User: What surface does my 64-residue minibinder cover on its target, a DUF559 domain-containing protein from unclassified Planctomycetota?

Target: MIKLLEQYLGSINESIYNKKRPRAEGTELITSVIQTFAKENQFGFEREVFLGLTRKTNDYKGLIDIIIIKPDGTRYAIEIDSSNKKWSLEKLIHAHNIGYVPVWIRWHTKIKIEIPKHINLINLIKGK

Starting binder: SESEEIASLLEELKKDLGPEEFDALMSQIGERSSDYAKFESIGPEERLIILLKIARIQREARNQ

A model of the two together, with the target as the first chain:
């Protein structure tokens, strides 16, 4: 699953780094490719899913960007970030602890924080 | 150019598929294209390139 998704995301490597486009459009384009990936493989696709983690500092519900569900019941929790958001990793660790396969999709800025061992990285950060 | 890249991708997929499979693929790409219409800065040719690259990736995965 993760390897094929990374290949799909390769199809937009040039598009997400086009200087003529807003950065927010890059994140939405990544999301749309993941939706296409789910459609082409008959996977479940859900957005902005609460998995039970509330941020202690402000009581905000932690929403996972994307959930992918394979026909065999395997569930993936995906966070897409253009920066080093520790909160995203906290949400992914929680997802892992309750049985999800955690995936972090990074683009734009370099990774400058430690990635927990169980989190699968899709690194779209490129020196072109 | 985008036109040249489209022609190259189409020729590659056409060579790998029979006429019926190719027609089905192009119909599917047409259906998926509307999912990308919301991107004001991405024109129809760039959308087609993205979807053709995805089709190639999926085909290669099925052949492995």

Expert: It mainly covers two helical stretches of the target, Leu4 to Ser15 and Glu25 to Asn41, plus Arg21 in the loop between them. The binder uses its second and third helices and their connecting loop. Every structure and change in binding described here is computed rather than measured.

User: The first round is D35I. In the binder's second helix, Asp35 forms a salt bridge with target Lys39. Is the variant an upgrade or a downgrade?

Expert: A predicted downgrade. Ile35 rests against target Ser32 and Gln35, which apparently fails to repay the lost bridge. Binder Gln58 also loses some contacts.

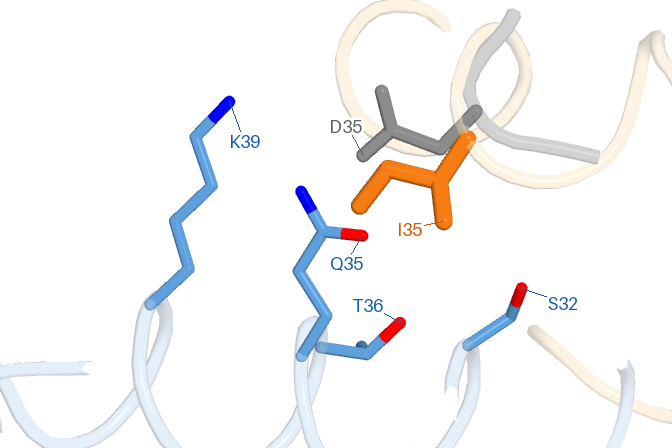
D35I, with the old side chain gray, the new one orange, and target Ser32, Gln35 and Lys39 blue. In every panel, a dashed line is a polar contact in that particular model; the text goes by what most predictions agree on, which may be fewer bonds.

User: Gln58, in the binder's third helix, lies against target Tyr8 and hydrogen-bonds to it and Asn41. What does Q58L do to complex formation?

Expert: Complex formation is predicted to be strongly disfavoured. No reliable pose emerges, perhaps because leucine cannot make those hydrogen bonds.

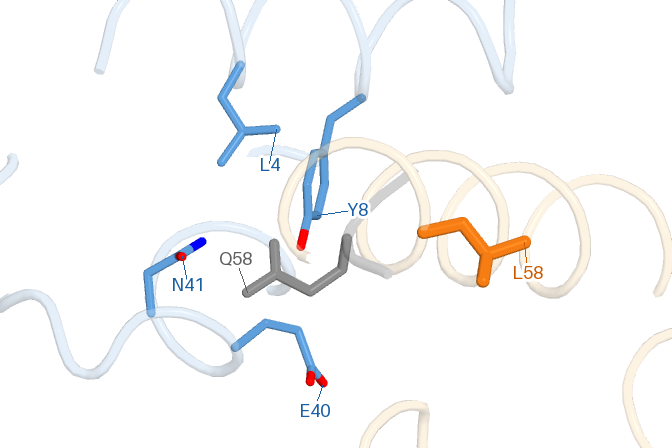
Q58L laid onto the earlier pose, near target Tyr8 and Asn41.

User: Ile54, on the same helix, touches target Tyr8 and Thr36. How would binding shift with I54T?

Expert: It would likely weaken sharply. Thr54 keeps only Tyr8, suggesting that a smaller, polar side chain fills this spot poorly.

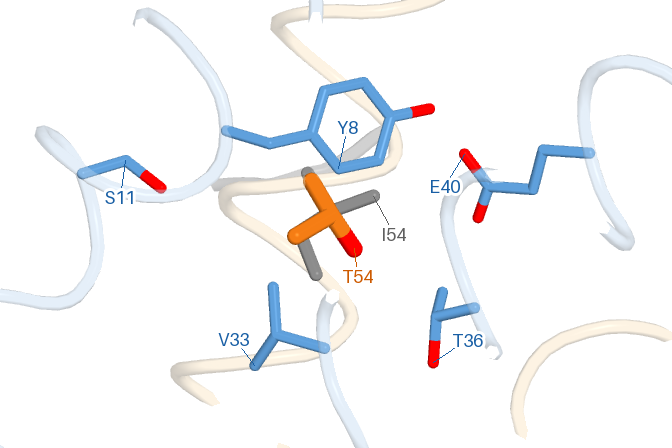
I54T beside target Tyr8 and Thr36.

User: Is the interaction likely to be reinforced by I54M, replacing that same isoleucine between target Tyr8 and Thr36?

Expert: Yes, likely reinforced, making this the incumbent, the best design so far. Met54 keeps both contacts and adds target Val33, probably because its long, flexible chain reaches further.

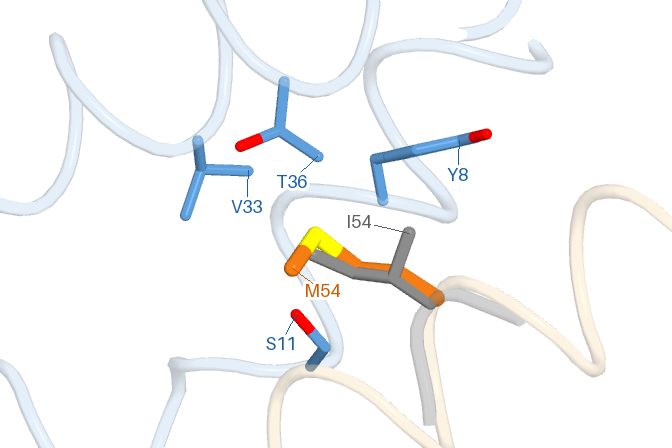
I54M among target Tyr8, Val33 and Thr36.

User: Binder Gln58 now hydrogen-bonds to the target's Glu40 backbone as well as Tyr8 and Asn41. What would you anticipate from Q58T?

Expert: A decline in predicted binding. Thr58 retains only the hydrogen bond to Tyr8 and seems too short to reach the other partners.

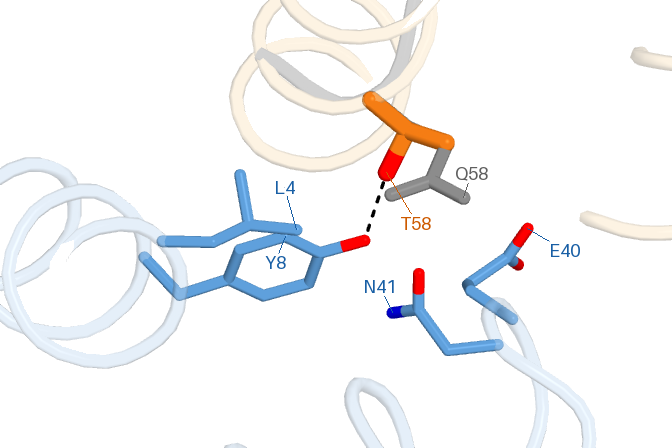
Q58T near target Tyr8, Glu40 and Asn41.

User: D35L+E46L replaces the aspartate paired with target Lys39 and a third-helix glutamate that hydrogen-bonds to target Ser15. What is expected relative to the incumbent?

Expert: Binding is likely much impaired. Leu35 meets target Gln35, while Leu46 only grazes Ser15 and Arg21. The lost polar contacts may explain it, but the mutations' effects cannot be separated.

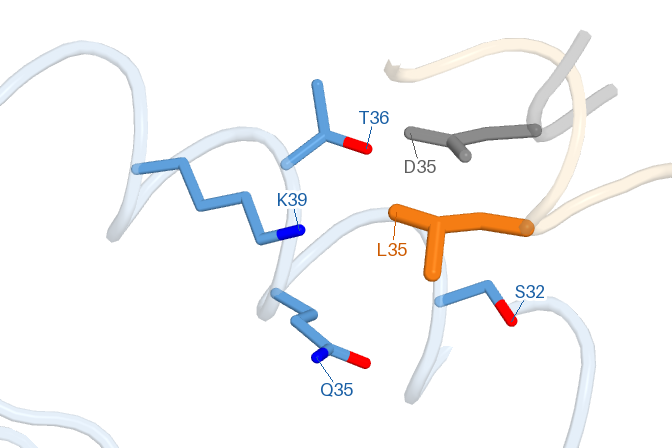
D35L near target Gln35 and Lys39.

User: In the binder's third helix, Lys53 leans on target Ser11, while Gln58 engages Tyr8, Glu40 and Asn41. Is K53I+Q58T an upgrade or a downgrade?

Expert: A large predicted downgrade, with no dependable placement of the binder. Q58T alone costs less, so K53I probably adds harm, though no contacts are available to show how.

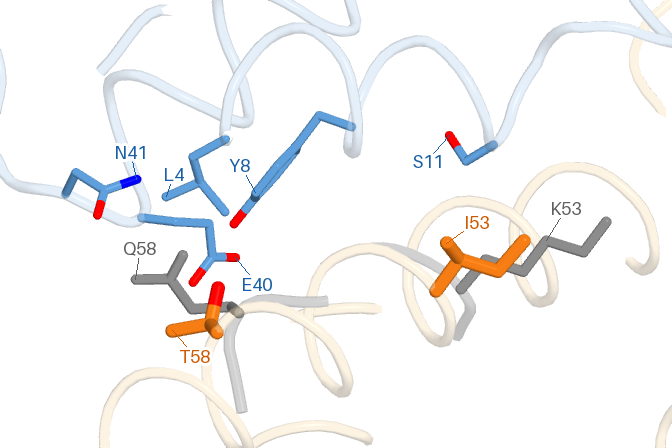
K53I+Q58T laid onto the earlier pose, near target Tyr8, Ser11 and Asn41.

User: Binder Ile57, also in the third helix, sits against target Gln7 and Tyr8. Predict the effect of I57V on complex formation.

Expert: Complex formation is predicted to be favoured, and I57V joins I54M in the incumbent. The smaller valine touches the same residues, so the contacts do not explain the gain.

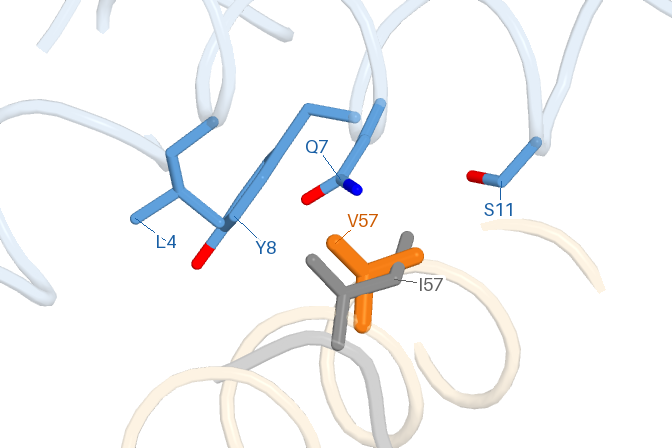
I57V beside target Gln7 and Tyr8.

User: Binder Gln58 now rests on target Tyr8 and Glu40, hydrogen-bonding to Tyr8 and Asn41. How would binding shift with Q58R?

Expert: It would likely weaken. Arg58 keeps the packing and forms a salt bridge with Glu40, but the lost hydrogen bonds may matter more. Binder Gln28 and Arg62 also lose their bonds to target Glu40, and binder Ala61 leaves target Leu4.

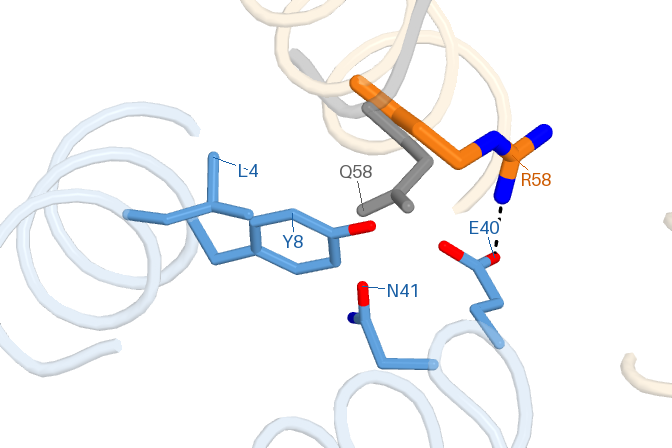
Q58R near target Tyr8, Glu40 and Asn41.

User: Binder Asp35 pairs with target Lys39, and Phe39, in the binder's loop, covers target Glu28, Leu29 and Ser32. Is D35I+F39H likely to reinforce the interaction?

Expert: Yes, likely reinforced, and both mutations enter the incumbent. Ile35 contacts target Ser32, Gln35 and Lys39. His39 keeps the old ring's partners and adds a hydrogen bond to Ser32, while binder Ser41 stops packing against target Arg21. The new bond may help, since D35I alone hurts the starting design, but the background has changed and F39H is never tried alone.

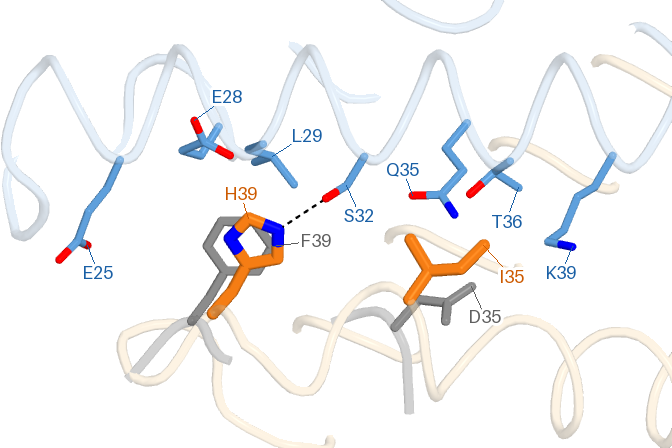
D35I+F39H along target Glu28, Leu29, Ser32, Gln35 and Lys39.

User: Ser41, in the binder's loop, hydrogen-bonds to target Arg21 and Glu25. What would you anticipate from S41D?

Expert: A predicted decline. Asp41 gains a salt bridge with Arg21 but sits close to the negative Glu25, and that repulsion plausibly outweighs the gain.

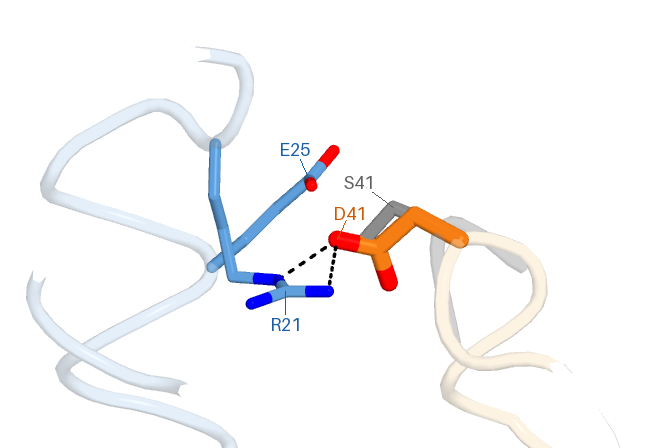
S41D beside target Arg21 and Glu25.

User: Binder Met54 nestles among target Tyr8, Val33 and Thr36. How should M54W compare with the incumbent?

Expert: Binding is likely far poorer. Trp54 keeps those partners and adds target Phe37, but binder Arg32 and Ile35 lose packing against target Lys39, and Ile35 also leaves Gln35. The bulky ring may nudge the binder's second helix out of place.

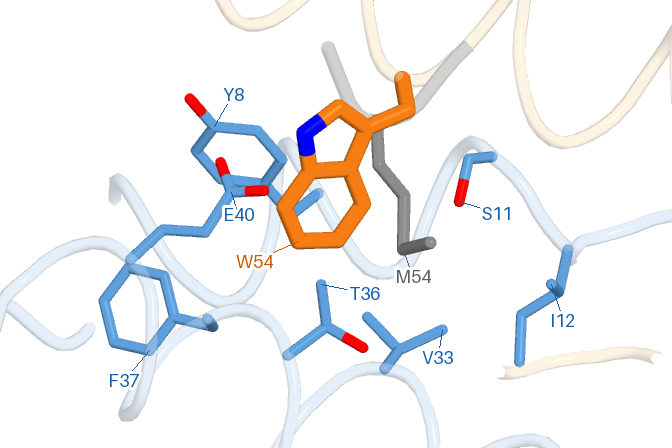
M54W among target Tyr8, Val33, Thr36 and Phe37.

User: Ile42, in the binder's loop, touches target Leu29. Is I42K an upgrade or a downgrade?

Expert: A steep predicted downgrade, with no trustworthy bound arrangement. A charged side chain probably suits the hydrophobic surface of Leu29 badly.

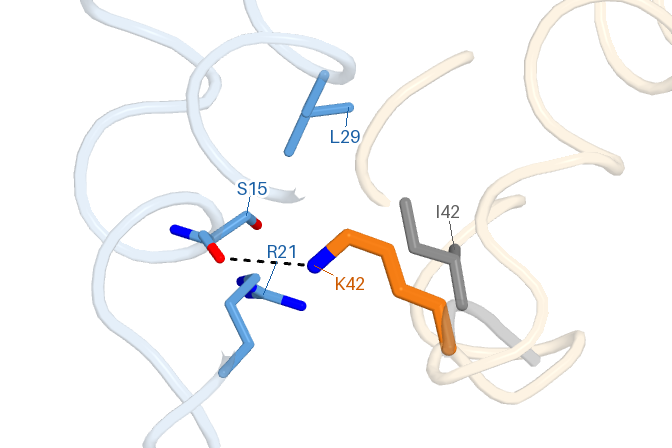
I42K laid onto the earlier pose, near target Arg21 and Leu29.

User: Ile50, in the binder's third helix, contacts target Ile12, Ser15 and Leu29. Predict the effect of I50Y on complex formation.

Expert: It is predicted to be heavily disfavoured. The binder's position becomes uncertain, possibly because tyrosine is too large for this mostly hydrophobic space.

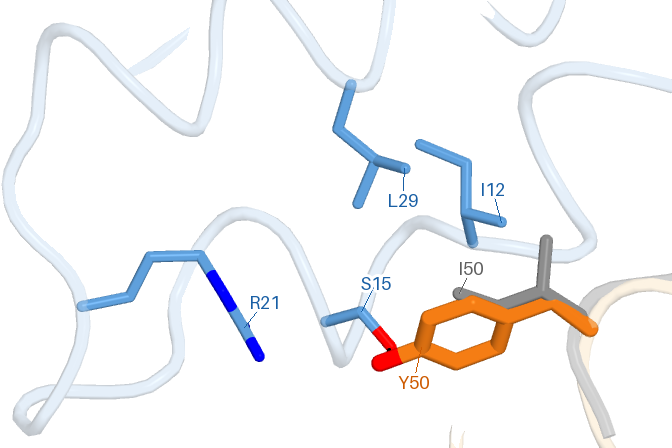
I50Y laid onto the earlier pose, near target Ile12, Ser15 and Leu29.

User: Gln28, in the binder's second helix, hydrogen-bonds to target Glu40. How would binding shift with Q28R?

Expert: It would probably not shift, so the incumbent stays. Arg28 makes a salt bridge with Glu40, apparently trading one polar contact for another of similar worth.

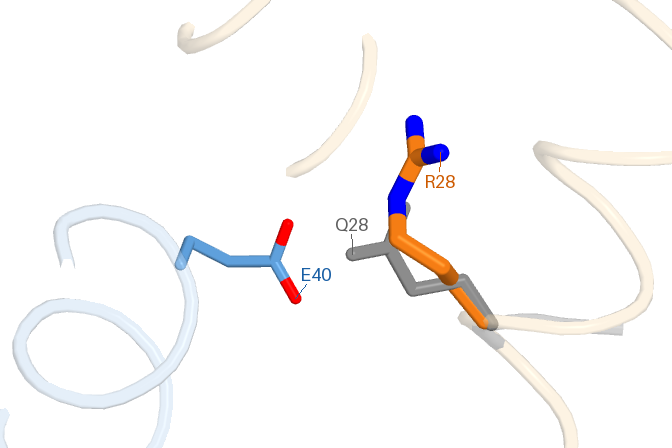
Q28R beside target Glu40.

User: Binder Tyr36, on that helix too, lies over target Leu29 and Ser32 and hydrogen-bonds to Thr36 and the Ser32 backbone. Is Y36K likely to reinforce the interaction?

Expert: No, likely severely undermined. Lys36 finds no lasting partner, and nearby binder Ile35 and Lys38 lose contacts. Tyrosine's combination of ring and hydroxyl seems to anchor this region.

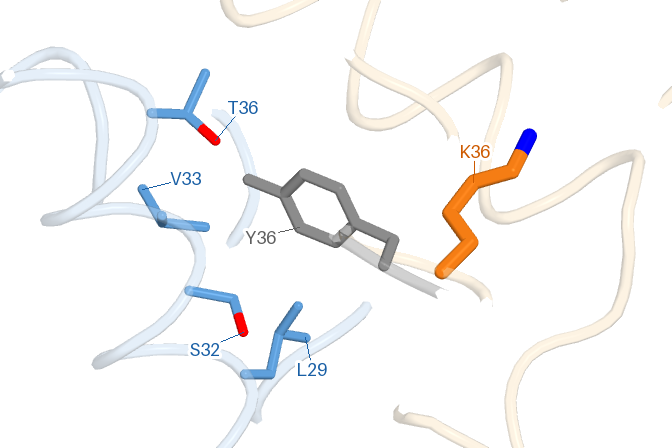
Y36K near target Leu29, Ser32 and Thr36.

User: Ala61, late in the binder's third helix, touches target Leu4. What is expected of A61M relative to the incumbent?

Expert: Binding is likely impaired. Met61 keeps Leu4 and adds target Gln7, so the local contacts do not explain the loss. Further away, binder Ile35 leaves target Lys39 and binder Arg32 brings a like charge near it, which may contribute.

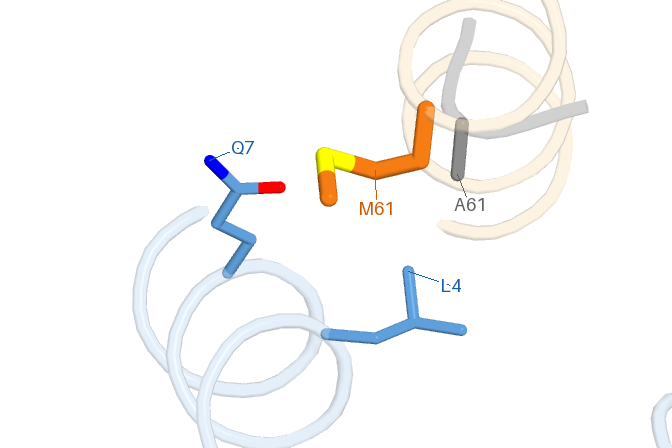
A61M beside target Leu4 and Gln7.

User: Which design is best overall?

Expert: The one carrying D35I+F39H+I54M+I57V. It is predicted to bind far better than the start, with a confidently modelled interface.

Final binder: SESEEIASLLEELKKDLGPEEFDALMSQIGERSSIYAKHESIGPEERLIILLKMARVQREARNQ

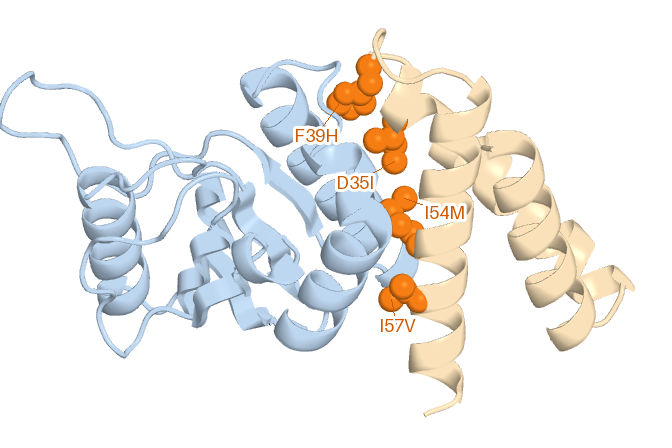
The final complex, with the target pale blue, the binder pale orange and the side chains from D35I+F39H+I54M+I57V as orange spheres.

User: What does this target want from a binder?

Expert: The predictions favour hydrophobic side chains of well-matched size against target Tyr8, Ile12, Leu29 and Val33. On the binder, that means Ile42, Ile50, Val57 and Met54, where threonine appears too small and tryptophan too bulky. Alanine does better than methionine at binder position 61.

Around that core, they favour hydrogen-bonding residues: binder Tyr36 for target Ser32 and Thr36, binder Gln58 for target Tyr8 and Asn41, and a neutral Ser41 between target Arg21 and Glu25. Binder Ile35 and His39 are supported as a pair, while position 28 accepts glutamine or arginine. Binder Glu46 and Lys53 look worth keeping, though the evidence comes only from double mutations.

The predictions argue against lysine at binder positions 36 and 42, large aromatics at 50 and 54, aspartate at 41, and leucine, threonine or arginine at 58. An added contact or salt bridge is not enough to improve predicted binding, so weigh it against what the rest of the interface loses.